# Reshaping a two-helix minibinder against thymidylate kinase

Our starting design is a 63-residue minibinder that lays two helices, and the loop joining them, against a helix and neighbouring loops of thymidylate kinase. Every structure and binding effect we will discuss is predicted by computer, with nothing measured at the bench.

The target: MARLILIDGPDNAGKTTMVRNILQISDRYELIDFPKRTDSGRFDIKSRNEVACFETMLEHLDPTKIYILDRGYISNWVYGLWRNKSVDLEEFEQYETDYLRLVDNHKVLTLILMRNNIDSSFKDDLISLSKEDFNYIISLFKTFANEHDIEQVQVLNHNGANKIKSVDANAQQRIISRVIKWAPRS

The starting binder: MSRAQRRRLRKAERQAKKARRRLKKVEKDIVRDNPGNPGDVKAFLKWFRKQLEKIIDRRMAAA

Co-folded model of the target and the binder:
Amino acid sequence: MARLILIDGPDNAGKTTMVRNILQISDRYELIDFPKRTDSGRFDIKSRNEVACFETMLEHLDPTKIYILDRGYISNWVYGLWRNKSVDLEEFEQYETDYLRLVDNHKVLTLILMRNNIDSSFKDDLISLSKEDFNYIISLFKTFANEHDIEQVQVLNHNGANKIKSVDANAQQRIISRVIKWAPRS
Amino acid sequence: MSRAQRRRLRKAERQAKKARRRLKKVEKDIVRDNPGNPGDVKAFLKWFRKQLEKIIDRRMAAA
Repeated sequence: MARLILIDGPDNAGKTTMVRNILQISDRYELIDFPKRTDSGRFDIKSRNEVACFETMLEHLDPTKIYILDRGYISNWVYGLWRNKSVDLEEFEQYETDYLRLVDNHKVLTLILMRNNIDSSFKDDLISLSKEDFNYIISLFKTFANEHDIEQVQVLNHNGANKIKSVDANAQQRIISRVIKWAPRS
Repeated sequence: MSRAQRRRLRKAERQAKKARRRLKKVEKDIVRDNPGNPGDVKAFLKWFRKQLEKIIDRRMAAA
């Protein structure tokens, strides 16, 4: 049995900062970072094969550590569904089954970092997706979280013409306290 | 080396052997399941072997 923190969510929801903050709690926390071909892409390998490799690693991880997975199971379901437009329902059931098996076999804290939809005033040249596609992806994360009673958290607020800012001064720290309480030091 | 230390080392060696057998099975499945992307399969497996061997070495050193 491993102890895992799964952090997922749409782009620009504050995941990188959250991962960094959790790692700074203590040396008990380690990041499991699946390989990427480039900054913009991953290897073109079926997600079930990536999951099989990851689950092989889980058997040998240090049981005194807490491992963070930045994206994975939930992103496989969300972005797979968005790309394929419901062409192969068996594959999407497999993504969901993989997540359910993981949380059944291990001690897992799953956090989906949410964000506001983007609106017609939003202008960010770094987002290659259409407004409609981006907001659809947000809705898919919400759907998965609601179906599986996954905690949804919001640490950043994206108000159209307004700058991105923290929801409040303690948003990140509340989640850090939640993490510490979930896996107290023995 | 104490008897307890020898037991821990033998356990770590058995676990390493089991991990390497599981790796061979996973490698076979990845090759079978991704016939159109041999370059990505090779690169991913190189990374995965490296990670698994690091984990095994860490456990062997701790035993």

The binder's first helix runs along target N49, C53 and H60, and the residues around its loop hydrogen-bond to target D44, K46 and N49. The second helix sets F44, W47, F48 and I55 on a largely hydrophobic surface that includes target P35, F43, I45 and M57. We compare each round with the reference, meaning the best design so far.

## V26F and N37M

We begin with V26F and N37M, and predicted affinity decreases sharply. In the reference, binder V26 rests against target C53, while N37 in the loop hydrogen-bonds to target D44. The variant cannot be placed reliably. Crowding or a lost hydrogen bond could be responsible, and we keep the starting design.

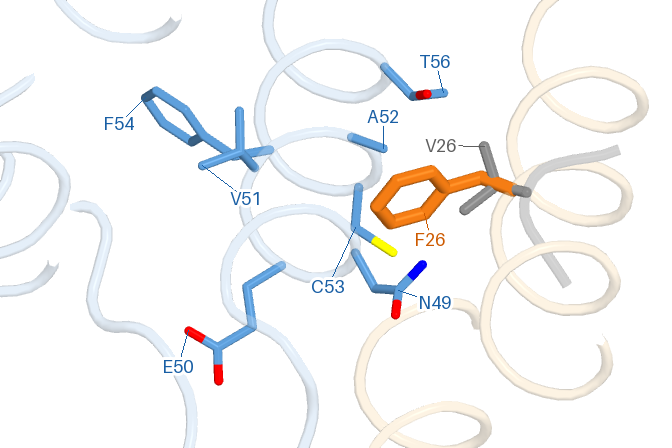
V26F is overlaid on the earlier pose, with the old side chain gray, the new one orange, and target residues including C53 and T56 blue. The close-ups each come from a single predicted structure, whose polar contacts are dashed; only those that persist from model to model count as bonds in the text.

## L52M and R58Q

L52M and R58Q, both in the second helix, give a far better predicted binder. Where L52 only grazes target H60, the longer, flexible methionine lies against target T56, M57 and H60. Binder position 58 trades its salt bridge to target E30 for a hydrogen bond. Fuller packing is a plausible cause, but we cannot separate the mutations. Both enter the reference.

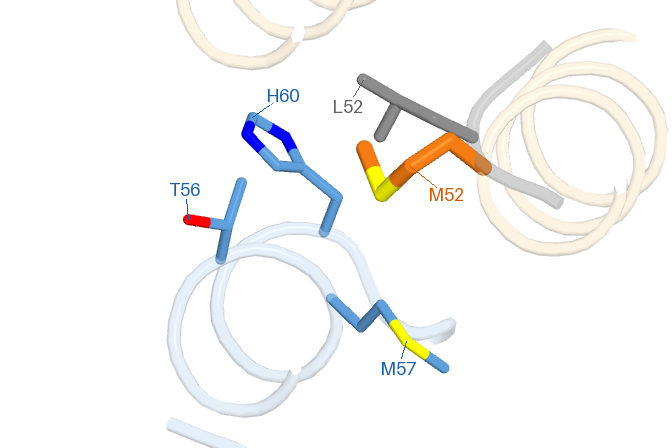
L52M is shown with target T56, M57 and H60.

## R22H and R59Y

With R22H and R59Y, predicted binding is essentially unchanged. Binder position 22 gives up a salt bridge to target E59, instead touching target T56 and hydrogen-bonding to H60. The tyrosine keeps arginine's bond to the target backbone at H60 but loses the one at L61. Gains and losses may cancel, and we retain neither mutation.

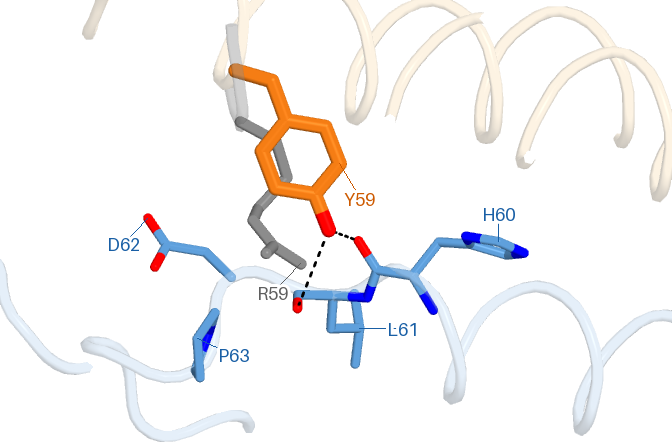
R59Y appears beside target H60, L61 and D62.

## D29L

D29L leaves predicted affinity about where it is. Aspartate and leucine alike only brush target N49, so this first-helix position seems to contribute little. The reference keeps D29.

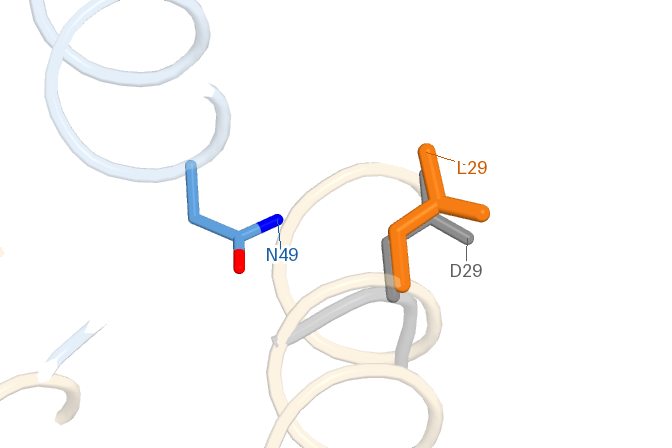
D29L is drawn with target N49.

## I30R

The modelled interface deteriorates badly with I30R. Binder I30 nestles against target N49 and C53, and with arginine there, no dependable binding arrangement emerges. A long, charged side chain probably fits poorly in this close-packed spot, so we discard it.

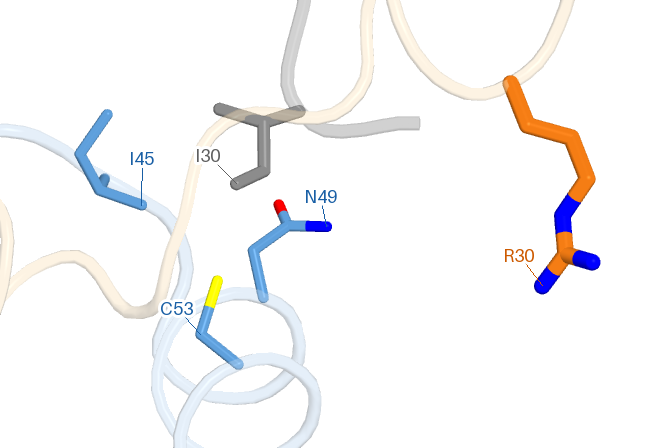
I30R is laid onto the earlier pose near target I45, N49 and C53.

## A19D

A19D reduces predicted binding. Both side chains touch target H60 from the first helix, but the second helix suffers: Q51 leaves target M57, and Q58 and R59 lose hydrogen bonds to target E30 and H60, respectively. Perhaps the larger residue nudges the binder out of position. Alanine stays.

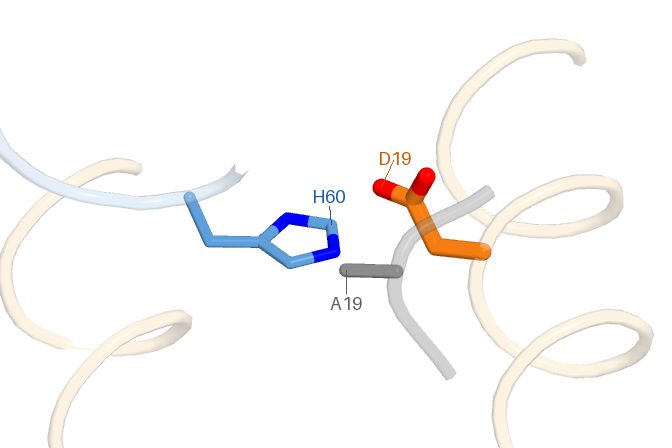
A19D is shown next to target H60.

## N34F and K54M

Combining N34F with K54M makes a much poorer predicted binder. In the reference, loop residue N34 touches target I45 and hydrogen-bonds to target N49 and the K46 backbone, while binder K54 hardly reaches target E30. The variant's placement is uncertain, and we drop it. Phenylalanine cannot make those side-chain bonds, which makes it the likelier cause, though it is not tested alone.

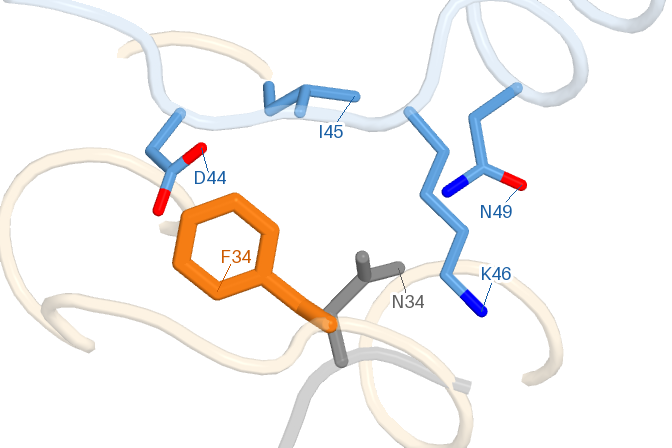
N34F appears with target D44, I45, K46 and N49.

## D29H and I30W

For D29H with I30W, predicted affinity decreases steeply. Binder D29 is peripheral, whereas I30 sits directly on target N49 and C53. We have no trustworthy structure for the variant, but the earlier single mutations suggest that tryptophan's bulk is the problem. The reference stands.

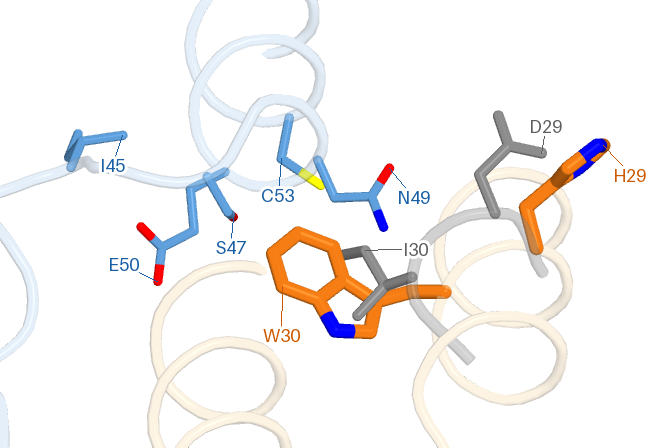
I30W and D29H are shown with target I45, N49 and C53.

## R59W

R59W yields a poorer predicted binder. At the end of the second helix, tryptophan retains the bond to target H60's backbone but loses arginine's contacts with target L61 and D62. Binder M52 also leaves target T56. A new salt bridge from binder D40 to target R37 apparently fails to compensate, and we set the mutation aside.

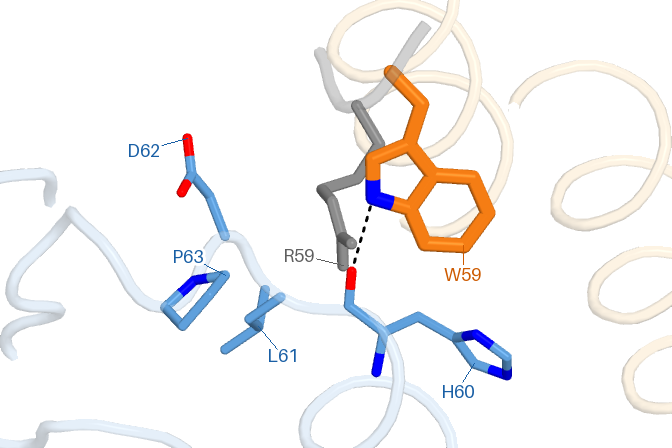
R59W is drawn beside target H60, L61 and D62.

## A19L

Predicted binding is reduced by A19L. Leucine still meets target H60, and binder D33 gains a salt bridge to target R48, but binder M52 slips off target T56. Since a charged and a hydrophobic replacement both do worse, size seems to matter here. We keep alanine.

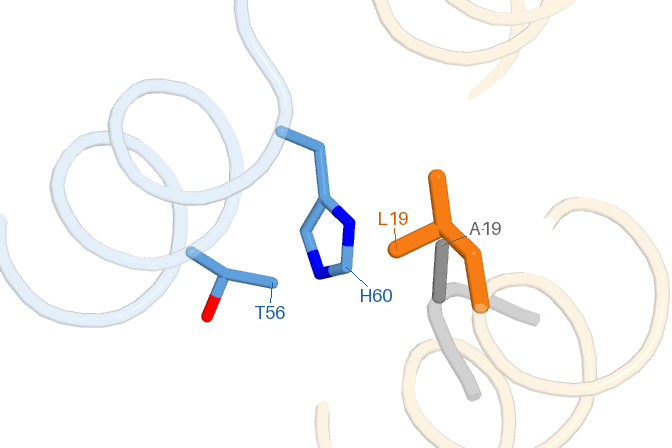
A19L appears with target T56 and H60.

## I30V

With I30V, predicted affinity increases. Valine, one carbon smaller, stays against target N49 and touches target I45 in place of C53. Taken with the arginine and tryptophan rounds, this suggests a site suited to a compact hydrophobic residue. V30 joins the reference.

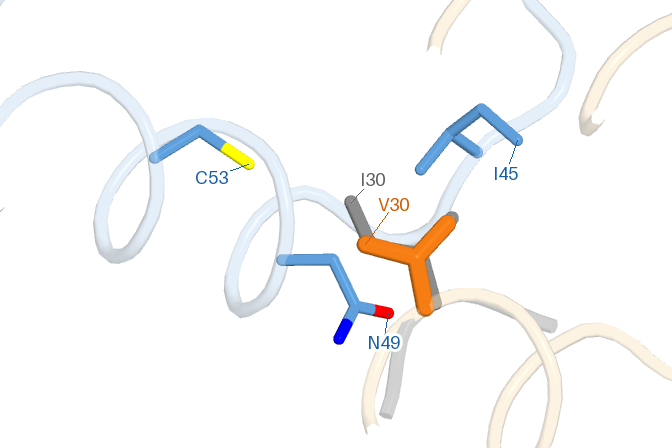
I30V is shown among target I45, N49 and C53.

## A43Q and F48M

A43Q and F48M together make no real difference to predicted binding. Binder position 43 touches target F43 either way, and methionine preserves phenylalanine's contacts with target C53 and M57 while losing T56. Another hydrophobic side chain can apparently serve here, but neither mutation is carried forward.

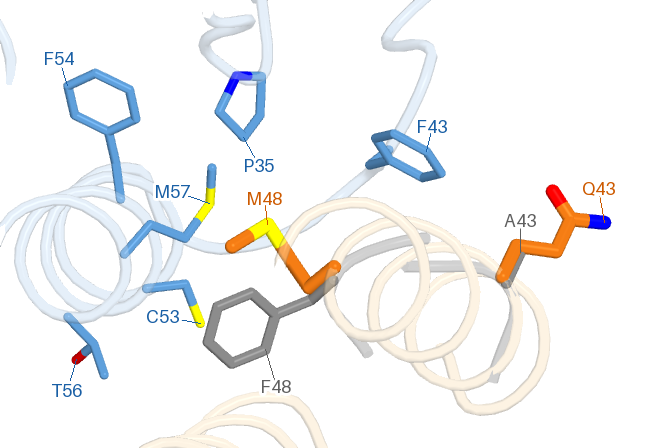
F48M and A43Q are drawn with target F43, C53, T56 and M57.

## F44Y

Predicted affinity holds steady with F44Y. The ring still lies among target F43, I45, E50 and C53, although it loses target P35. The added hydroxyl finds no evident hydrogen-bond partner, and the reference keeps phenylalanine.

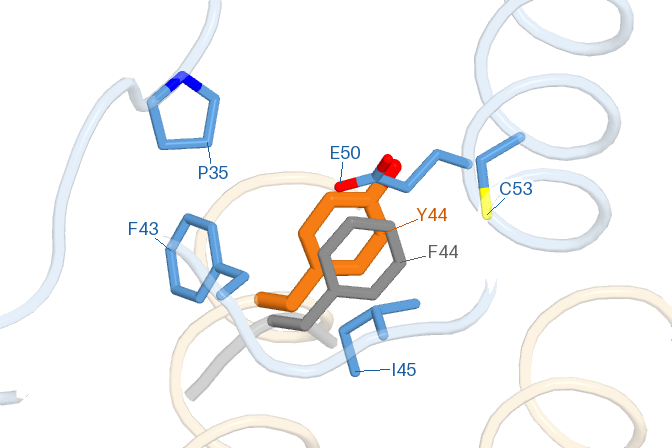
F44Y appears with target P35, F43, I45, E50 and C53.

## R22D

R22D reverses a charge on the first helix, and predicted binding is improved. The salt bridge to target E59 gives way to two negative charges close together, and binder F48 and M52 lose target T56. In return, D22 hydrogen-bonds to target H60, which binder K18 now touches too. Engaging that histidine may outweigh the costs, though the contacts do not fully explain the gain. We adopt D22.

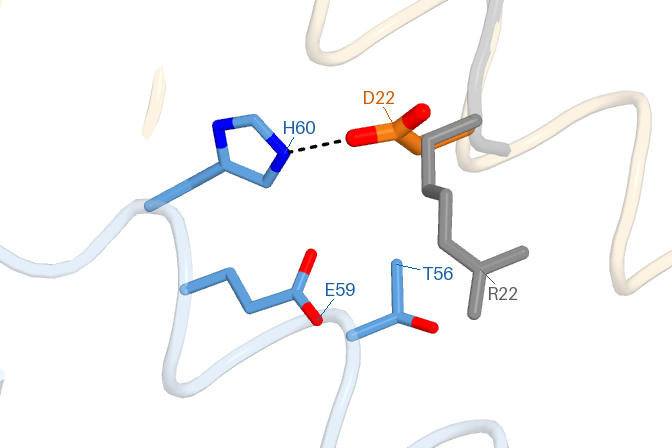
R22D is shown with target T56, E59 and H60.

## D33S and N37E

With D33S and N37E, the modelled interface deteriorates severely. Binder D33 hydrogen-bonds to target K46 and N49, but serine only skims N49. Glutamate loses N37's bond to target D44, possibly through charge repulsion. Binder N34 also lets go of target I45 and K46, which suggests that these polar contacts support one another. Neither mutation is kept.

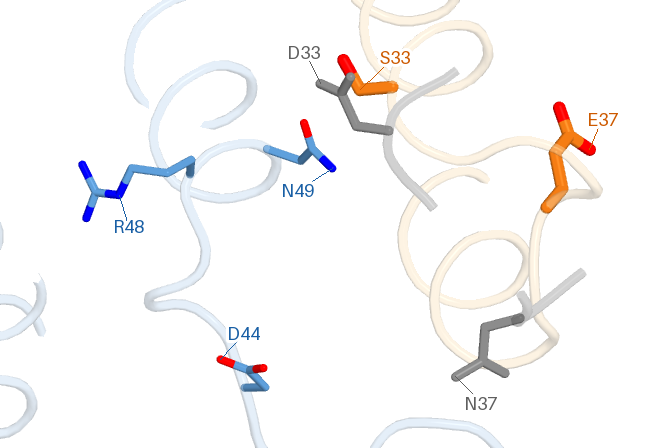
D33S and N37E appear near target D44, R48 and N49.

## L23Q and R59L

L23Q with R59L produces a better predicted binder. Binder position 23 goes from no lasting contact to a faint one with target T56, while leucine gives up R59's hydrogen bonds and scarcely meets target H60. Those changes explain little. Elsewhere, binder V26 and F48 gain target T56, W47 gains target M57, and D22 no longer sits close to target E59, so the helices may settle more favorably. We keep both mutations.

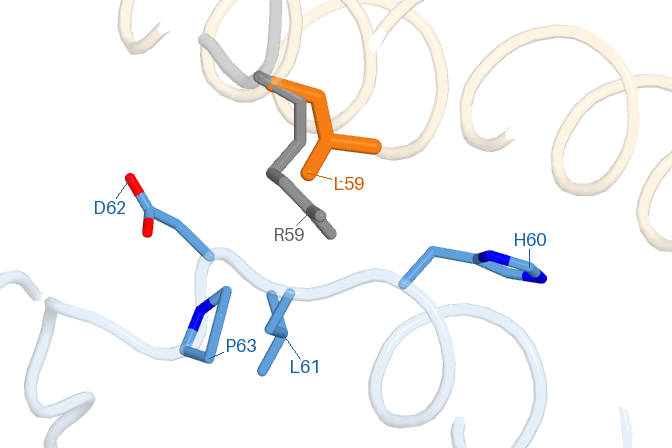
R59L is drawn with target H60, L61 and D62.

## A43E

After A43E, predicted binding is about the same. Glutamate touches target F43 as alanine does. Binder D33 gains a salt bridge to target R48, perhaps offset as W47 loses target F43 and D22 again approaches target E59. The reference is unchanged.

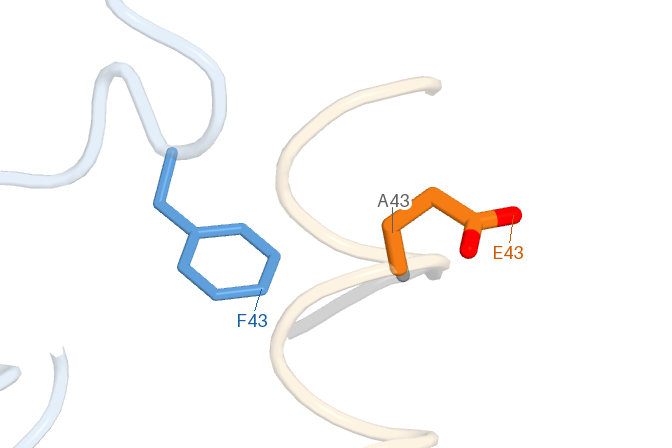
A43E is shown beside target F43.

## Together: R22D, L23Q, I30V, L52M, R58Q and R59L

The best design of the series carries these six mutations. It is a far better predicted binder than the start, and its interface is modelled with confidence.

Its sequence: MSRAQRRRLRKAERQAKKARRDQKKVEKDVVRDNPGNPGDVKAFLKWFRKQMEKIIDQLMAAA

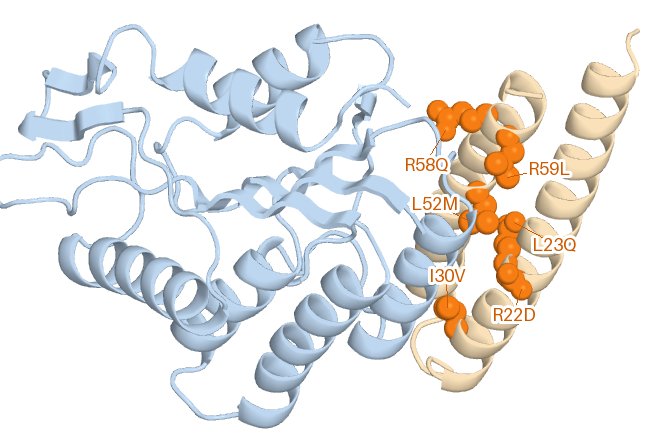
The whole final complex shows the target in pale blue and the binder in pale orange, with side chains that differ from the start as orange spheres.

So what does this target want? The predictions favor a hydrophobic second helix, with F44, W47, F48, M52 and I55 covering the target surface around F43, C53 and M57. Tyrosine is tolerated at binder position 44, as is methionine at 48 alongside A43Q. Positions 29 and 43 accept quite different side chains.

On the first helix, the predictions favor small residues: alanine at 19, valine at 30, and aspartate at 22 to hydrogen-bond with target H60. M52 with Q58, and Q23 with L59, are supported only as pairs.

Around the loop, they favor keeping binder D33, N34 and N37, short polar residues that bond to target D44, K46 and N49. Every variant altering them fares far worse, although each carries two mutations. The predictions argue against disturbing that network, enlarging binder positions 19 or 30, or placing tryptophan at 59.